# Designing a minibinder against a lactose/cellobiose transporter subunit

A methionine projects from a helix at the middle of this binding site, offering a flexible, greasy side chain among polar neighbours. It belongs to the target, subunit IIA of the PTS lactose/cellobiose transporter from Lactobacillales. Every structure and binding effect described here is inferred by computation, and none is measured.

Target sequence: MEISKEEQMIMQIIMNSANAKGLIYEALNLSKKEDFEGAKMMLEEANDAINDAHTSQTAWLTAEASGESNGISALLVHAQDHLMTTMSEMNMITEMIALREEMSQIKRGVH

Starting design, a 77-residue minibinder: SREEEEFARRVLELLRDPGLSPEEVARRIRELVEGYDESDPHTRLAIFFAQEVEKVRSPRELRRLARKFRRAAEALA

The two are predicted to dock like this:
Amino acid sequence: MEISKEEQMIMQIIMNSANAKGLIYEALNLSKKEDFEGAKMMLEEANDAINDAHTSQTAWLTAEASGESNGISALLVHAQDHLMTTMSEMNMITEMIALREEMSQIKRGVH
Amino acid sequence: SREEEEFARRVLELLRDPGLSPEEVARRIRELVEGYDESDPHTRLAIFFAQEVEKVRSPRELRRLARKFRRAAEALA
């Protein structure tokens, strides 16, 4: 039993988006412990995962343009939802972490 | 569902055995999926995971891949 190349591209979008989402919430948790350096490193890793998801999306689009795709499926739509929502959450959590860092600096008198 | 949660749990338990090579992990995942519906997204995700495990060259890569699978399985729920 094998997953087709088209489904592999879709599964890559899902896996990399889900991985990125996990990393951004781990970054938020690190910021709650005032580990802002660790949080930033996690956000960088999350961005890499999003880039990997985009690479898979591009591969799927290329396959469709070449006539190697069966078109849009419910699974592809689901994968796109995960990527788009993860990107939106990353933007918001990045700002939340920056705010937590500023608040921490004010509390410590560094600002 | 309970059946989907049980399936994902069994796949993840294979990864906790340090004596299994990536090839053995992939083989056992493929055996496990034979008892499940091929059209089910969790079953298809596990088959994809087995295919990716076959490409892994180190225990570190396997652990990273396993974490991605766990998160993806949760996302499909």

That methionine is target Met15. At the start, Leu45 and Phe48 on the binder's third helix and Lys68 and Ala72 on its fourth surround it. Each variant is made from, and compared with, the current lead, meaning the best design so far. All edits are in the binder.

## p.Arg44Glu

Is p.Arg44Glu harmful or helpful to the complex?

Prediction: Neither; roughly neutral. Arg44, on the third helix, rests against target Ile3 and forms a salt bridge with target Glu7. Glutamate keeps the Ile3 contact but puts like charges close together. Binder Pro41 meanwhile gains a contact with target Leu75, while binder Gln51 and Arg71 each lose an interaction. The salt bridge appears dispensable here. The edit is not kept.

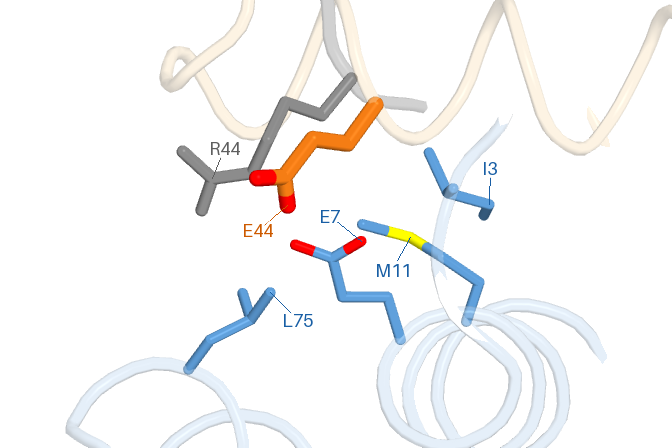
The p.Arg44Glu edit near target Ile3, Glu7, Met11 and Leu75, with the old side chain gray, the new one orange and target residues blue. Dashes in these pictures mark polar contacts in a single prediction; the description keeps to bonds found in a majority of the models.

## p.Phe48Tyr

Assume p.Phe48Tyr is introduced. Is binding predicted to drop?

Prediction: No, it stays about level. Both rings lie against target Gln8, Met11, Gln12 and Met15, and the added hydroxyl finds no hydrogen-bond partner on the target. Binder Gln51 slips away from target Glu2. Phenylalanine stays.

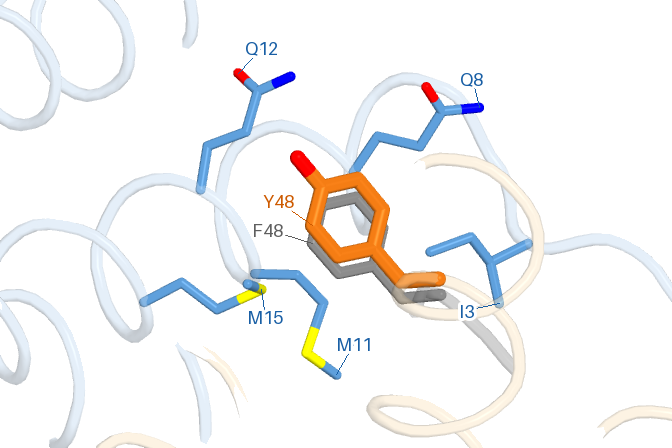
The p.Phe48Tyr edit with target Ile3, Gln8, Met11, Gln12 and Met15.

## p.Leu65Phe

Is p.Leu65Phe harmful or helpful?

Prediction: Helpful, apparently. Leu65, on the fourth helix, only grazes target Met15, and the phenylalanine has no stable target contact. Binder Phe49 now meets Met15, while binder Ala72 loses it. The larger ring may rearrange the packing between the binder's helices, though the contacts do not clearly explain the gain. This variant becomes the current lead.

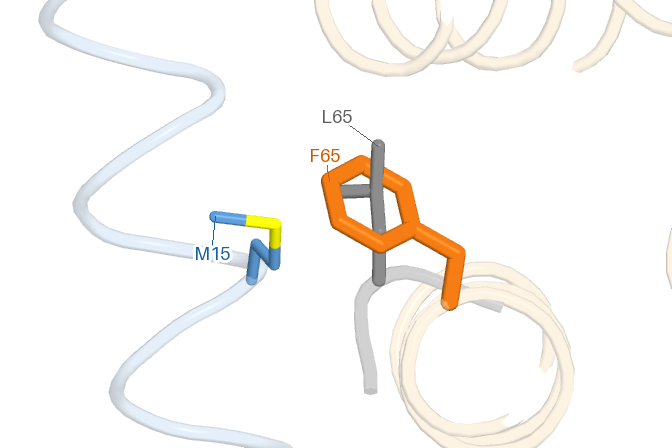
The p.Leu65Phe edit with target Met15.

## p.Phe49Leu, p.Arg71Met and p.Leu76Phe

What change in predicted affinity results from p.Phe49Leu, p.Arg71Met and p.Leu76Phe together?

Prediction: Affinity falls sharply. Leu49 hardly reaches target Met15. On the fourth helix, uncharged Met71 still touches target Ala18 but gives up arginine's hydrogen bond to Asn19, salt bridge with Glu26 and contact with Gly22. Phe76 adds packing against target Ile14, Leu75 and His78. Elsewhere, binder Arg67 bonds to Asn19, and binder Ala75 loses its backbone bond to target His82. The lost polar pairings are plausible causes, but no edit is isolated and none is kept.

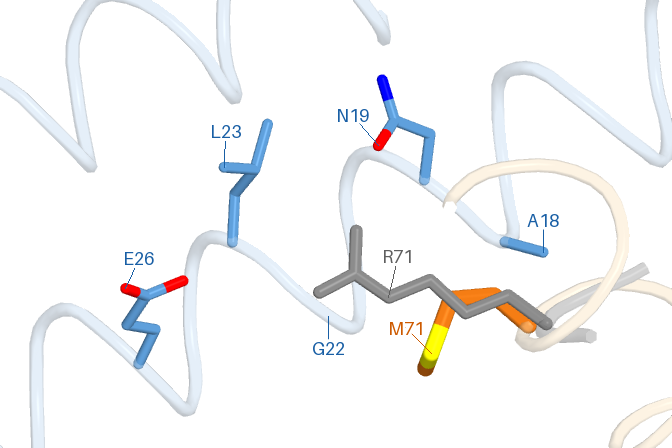
The p.Arg71Met edit with target Ala18, Asn19, Gly22, Leu23 and Glu26.

## p.Ile47Leu, p.Phe69Ala and p.Ala72Thr

How do p.Ile47Leu, p.Phe69Ala and p.Ala72Thr change affinity for the target?

Prediction: They probably raise it. Leu47, on the third helix, keeps target Met1 and Ile3 but releases Glu2. Position 69 makes no lasting target contact before or after. Thr72 settles against target Met15, which alanine only brushed.

Binder Phe65 replaces Phe49 against Met15, binder Glu52 bonds to target Gln12, and binder Leu76 meets target Ile14. Binder Ala75 loses its backbone bonds to target His78 and His82. Repacking around Met15 may explain the gain, which belongs to the edits as a group. All three enter the current lead.

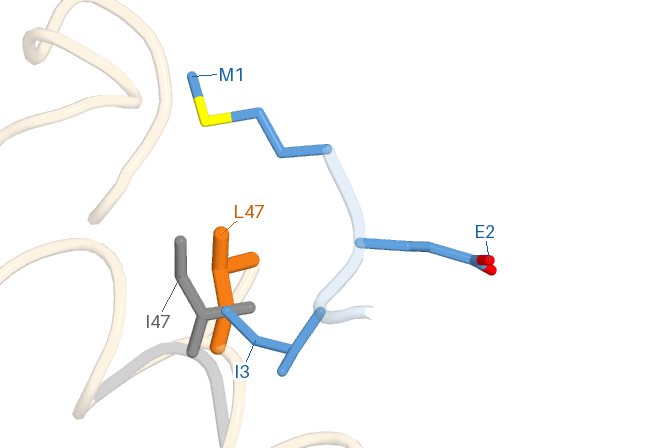
The p.Ile47Leu edit with target Met1, Glu2 and Ile3.

## p.Arg67Lys

Is p.Arg67Lys harmful or helpful to the complex?

Prediction: Neither; it makes little difference. Arg67, on the fourth helix, forms a salt bridge with target Glu45. Lysine keeps the charge but makes no persistent target contact, suggesting that this pairing contributes little. Arginine remains.

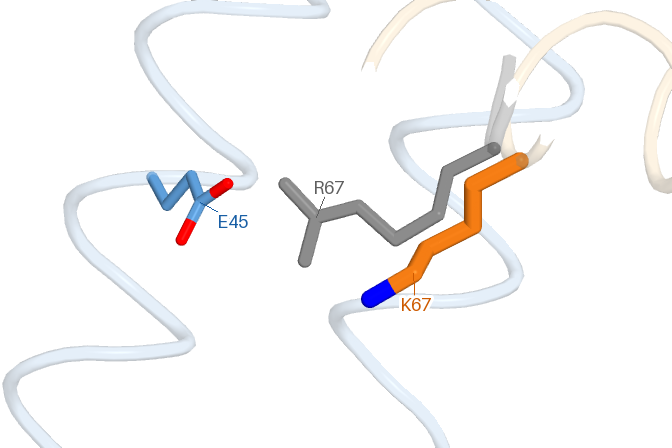
The p.Arg67Lys edit with target Glu45.

## p.Leu76Glu

Assume p.Leu76Glu is introduced. Is binding predicted to drop?

Prediction: No, it rises. Leu76, near the end of the fourth helix, leans on target Ile14. Glutamate instead lies against target His78 and hydrogen-bonds to both His78 and His82. A carboxylate is a good acceptor for histidine NH groups, and these bonds seem to outweigh the loss of the Ile14 contact and of binder Arg71's contact with target Gly22. This variant becomes the current lead.

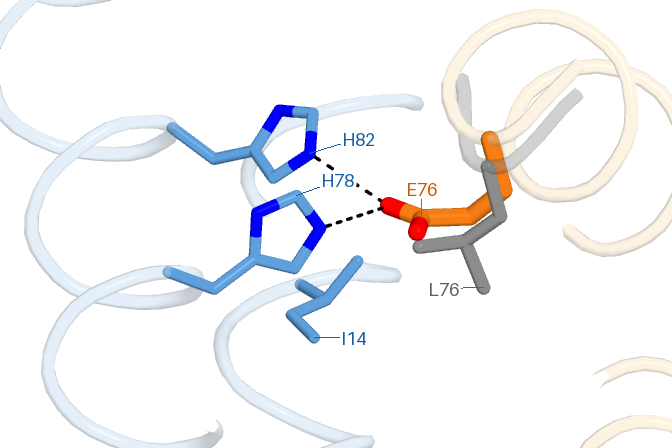
The p.Leu76Glu edit with target Ile14, His78 and His82.

## p.Arg30Lys, p.Leu45Ala and p.Lys68Glu

Are p.Arg30Lys, p.Leu45Ala and p.Lys68Glu together harmful or helpful?

Prediction: Very harmful, apparently. In the current lead, Arg30 on the second helix bonds to the backbone of target Met1, Leu45 skims target Met11, and Lys68 lies along target Met15 and Asn19. The variant has no reliable bound arrangement, so its contacts cannot be read. Charge reversal at 68 or lost bulk at 45 could contribute, but the causes cannot be separated. The edits are dropped.

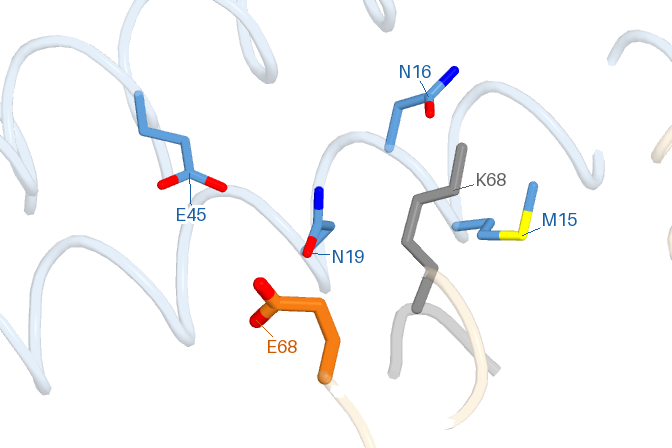
The p.Lys68Glu edit, overlaid on the earlier design's pose, with target Met15, Asn16, Asn19 and Glu45.

## p.Lys55Thr

What change in predicted affinity results from p.Lys55Thr?

Prediction: Affinity holds steady. Lys55, on the third helix, sits at the fringe of target Gln8 and Gln12, and the shorter threonine makes no regular contact. Binder Gln51 gains a bond to Gln8, and binder Arg71 regains target Gly22. Position 55 seems to carry little of the interface. The current lead stands.

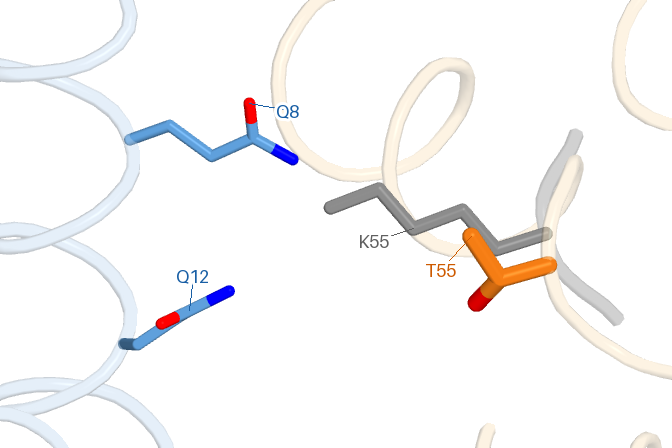
The p.Lys55Thr edit with target Gln8 and Gln12.

## p.Val33Gln, p.Glu34Ala and p.Phe65Ser

How do p.Val33Gln, p.Glu34Ala and p.Phe65Ser change affinity?

Prediction: They probably lower it greatly. Val33 and Glu34, on the second helix, scarcely touch target Met1, whereas Phe65 presses against target Met15. The variant cannot be placed on the target with confidence. Trading a ring for a small polar serine could uncover Met15, but the other edits might also disturb the binder. None is kept.

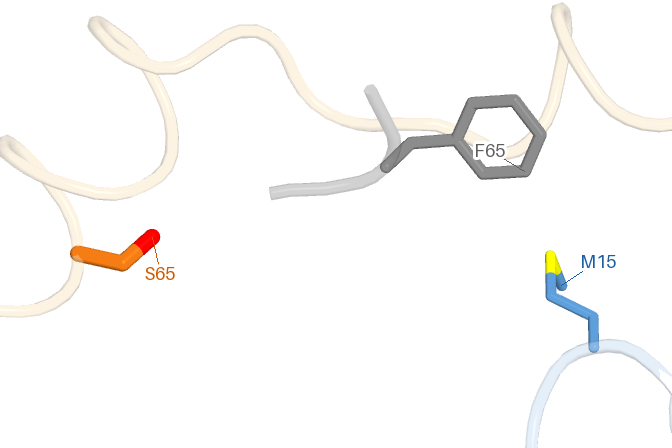
The p.Phe65Ser edit, overlaid on the earlier design's pose, with target Met15.

## p.Phe48Tyr on the current lead

Is p.Phe48Tyr harmful or helpful to the complex in this newer background?

Prediction: Harmful. Phe48 now reaches target Ile3 as well as Gln8, Met11, Gln12 and Met15. Tyrosine keeps the others but loses Ile3. Binder Thr72 also leaves Met15, although binder Phe49 gains Met15 and Gln51 gains Ile3. The earlier neutral swap had no Ile3 contact to lose, so the hydroxyl may be costly only in this closer fit. Phenylalanine stays.

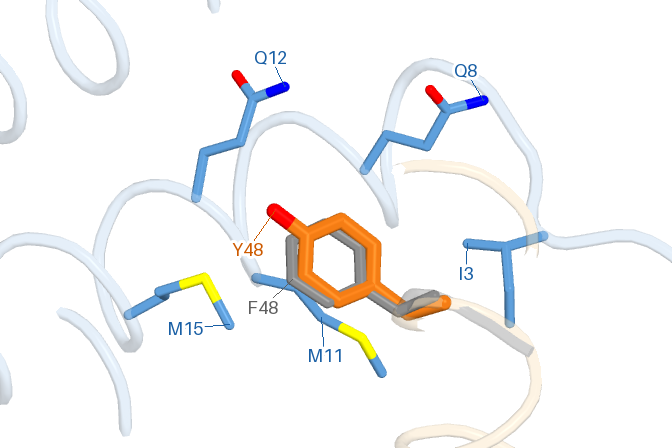
The p.Phe48Tyr edit with target Ile3, Gln8, Met11, Gln12 and Met15.

## p.Lys68Leu

Assume p.Lys68Leu is introduced. Is binding predicted to drop?

Prediction: Yes, it drops. Leucine touches target Met15 and Asn19 just as lysine does, but binder Arg71 loses its packing against Asn19. A long, flexible, positive side chain may suit this partly polar patch better than a branched hydrocarbon, though the contacts offer only a partial explanation. Lysine is retained.

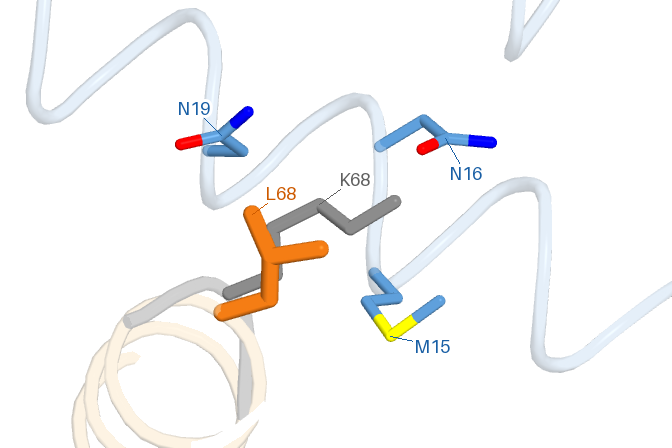
The p.Lys68Leu edit with target Met15, Asn16 and Asn19.

## p.Glu34Ala, p.Glu52Asp and p.Phe65Val

Are p.Glu34Ala, p.Glu52Asp and p.Phe65Val together harmful or helpful?

Prediction: Severely harmful, apparently. Glu34 is marginal to target Met1, but Glu52 bonds to target Gln12 and Phe65 covers target Met15. No dependable complex emerges for the variant. Aspartate may be too short for the bond and valine too small for the packing, but neither idea is tested alone. The edits are discarded.

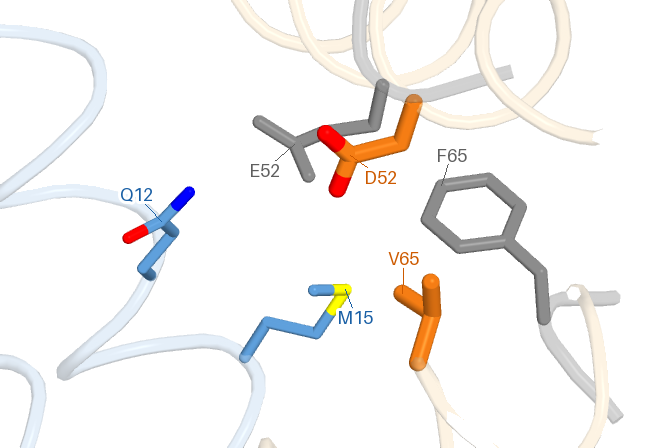
The p.Glu52Asp and p.Phe65Val edits, overlaid on the earlier design's pose, with target Gln12 and Met15.

## p.Glu52Ile

What change in predicted affinity results from p.Glu52Ile?

Prediction: Affinity falls steeply. Glu52, on the third helix, hydrogen-bonds to target Gln12, which an isoleucine side chain cannot do. This edit alone leaves the binding position uncertain, suggesting that a polar partner for Gln12 helps locate the binder. Glutamate stays.

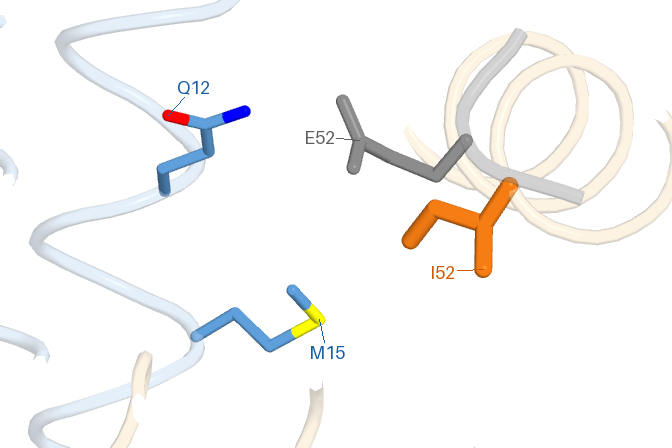
The p.Glu52Ile edit, overlaid on the earlier design's pose, with target Gln12 and Met15.

## p.Gln51Lys, p.Thr72Ala and p.Glu76Leu

How do p.Gln51Lys, p.Thr72Ala and p.Glu76Leu change affinity?

Prediction: They probably lower it. Lys51, on the third helix, trades glutamine's bond to the target Ile3 backbone for packing on target Gln8. Ala72 still touches target Met15. Leu76 gives up the bonds to target His78 and His82, undoing an earlier gain and plausibly contributing to the decline. Other contacts shift too: binder Arg30 loses the target Met1 backbone, while binder Arg44 gains that of Glu2. None of the edits is kept.

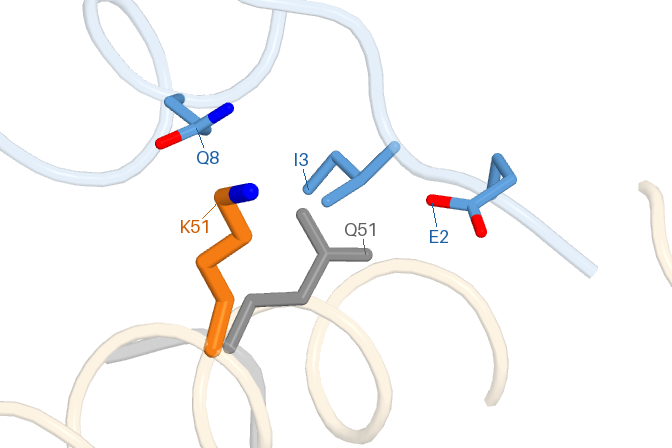
The p.Gln51Lys edit with target Glu2, Ile3 and Gln8.

## p.Thr72Ala

Is p.Thr72Ala alone harmful or helpful to the complex?

Prediction: Harmful. Both side chains contact target Met15, and binder Lys55 even gains a bond to target Gln8, so the contacts do not account for the loss. Threonine may simply fill the space more snugly. This result supports a share for it in the earlier three-edit gain, and it stays.

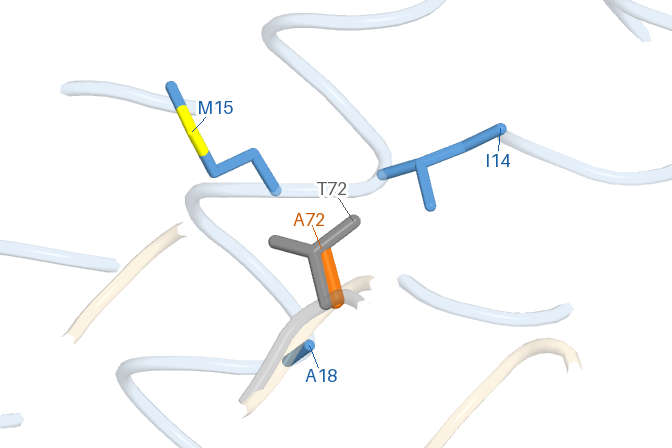
The p.Thr72Ala edit with target Ile14, Met15 and Ala18.

## p.Arg30His, p.Glu34Phe and p.Thr72Val

Assume p.Arg30His, p.Glu34Phe and p.Thr72Val are introduced. Is binding predicted to drop?

Prediction: Yes, and by a wide margin. The variant has no trustworthy bound pose. Histidine may not reach the target Met1 backbone as Arg30 does, Phe34 adds bulk where glutamate only brushes Met1, and Val72 removes a hydroxyl beside target Met15. Which matters most is unresolved, and all are set aside.

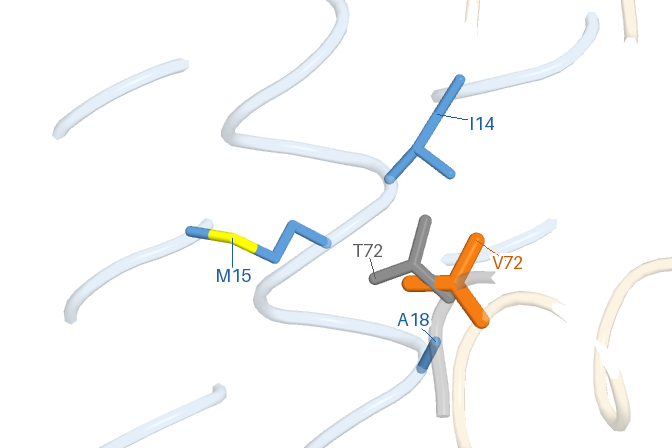
The p.Thr72Val edit, overlaid on the earlier design's pose, with target Ile14, Met15 and Ala18.

## p.Arg71Lys

Is p.Arg71Lys harmful or helpful?

Prediction: Strongly harmful, apparently. Arg71 hydrogen-bonds to target Asn19, rests on Asn19 and Leu23, and pairs with Glu26. Lysine keeps the salt bridge and touches Asn19 and Gly22, but loses the hydrogen bond and Leu23. Charge alone seems insufficient: arginine's broad guanidinium group can serve Asn19 and Glu26 at once. The methionine tried earlier also lacks that ability. Arginine stays.

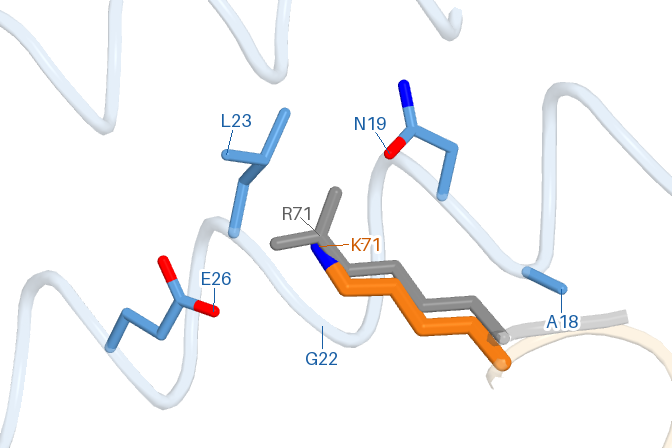
The p.Arg71Lys edit with target Ala18, Asn19, Gly22, Leu23 and Glu26.

## The final design

The best design carries p.Ile47Leu, p.Leu65Phe, p.Phe69Ala, p.Ala72Thr and p.Leu76Glu. It is predicted to bind far better than the start, with a confidently modelled interface.

Final sequence: SREEEEFARRVLELLRDPGLSPEEVARRIRELVEGYDESDPHTRLALFFAQEVEKVRSPRELRRFARKARRTAEAEA

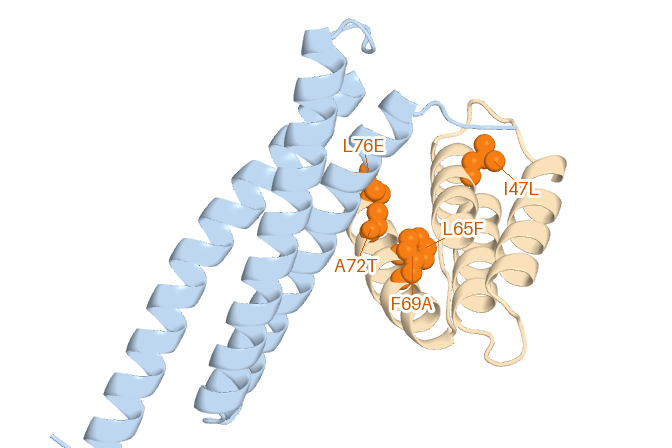
The whole final complex, with the target pale blue, the binder pale orange and side chains that differ from the start as orange spheres.

## What this target wants from a binder

The predictions favor close packing around target Met15, supplied by binder Phe48, Phe65, Thr72 and the long chain of Lys68. Around it they favor well-matched polar partners: Glu52 for target Gln12, Arg71 for target Asn19 and Glu26, and Glu76 for target His78 and His82. Binder Arg30, Leu47 and Gln51 hold the target's N-terminal loop, although their individual contributions remain untested.

Positions 44, 55 and 67 each tolerate the substitution tried, even where a salt bridge disappears. The predictions disfavor isoleucine at 52, leucine at 68 or 76, lysine at 71, alanine at 72 and, in the refined interface, tyrosine at 48. Small residues at 65 also look risky, though they appear only alongside other edits.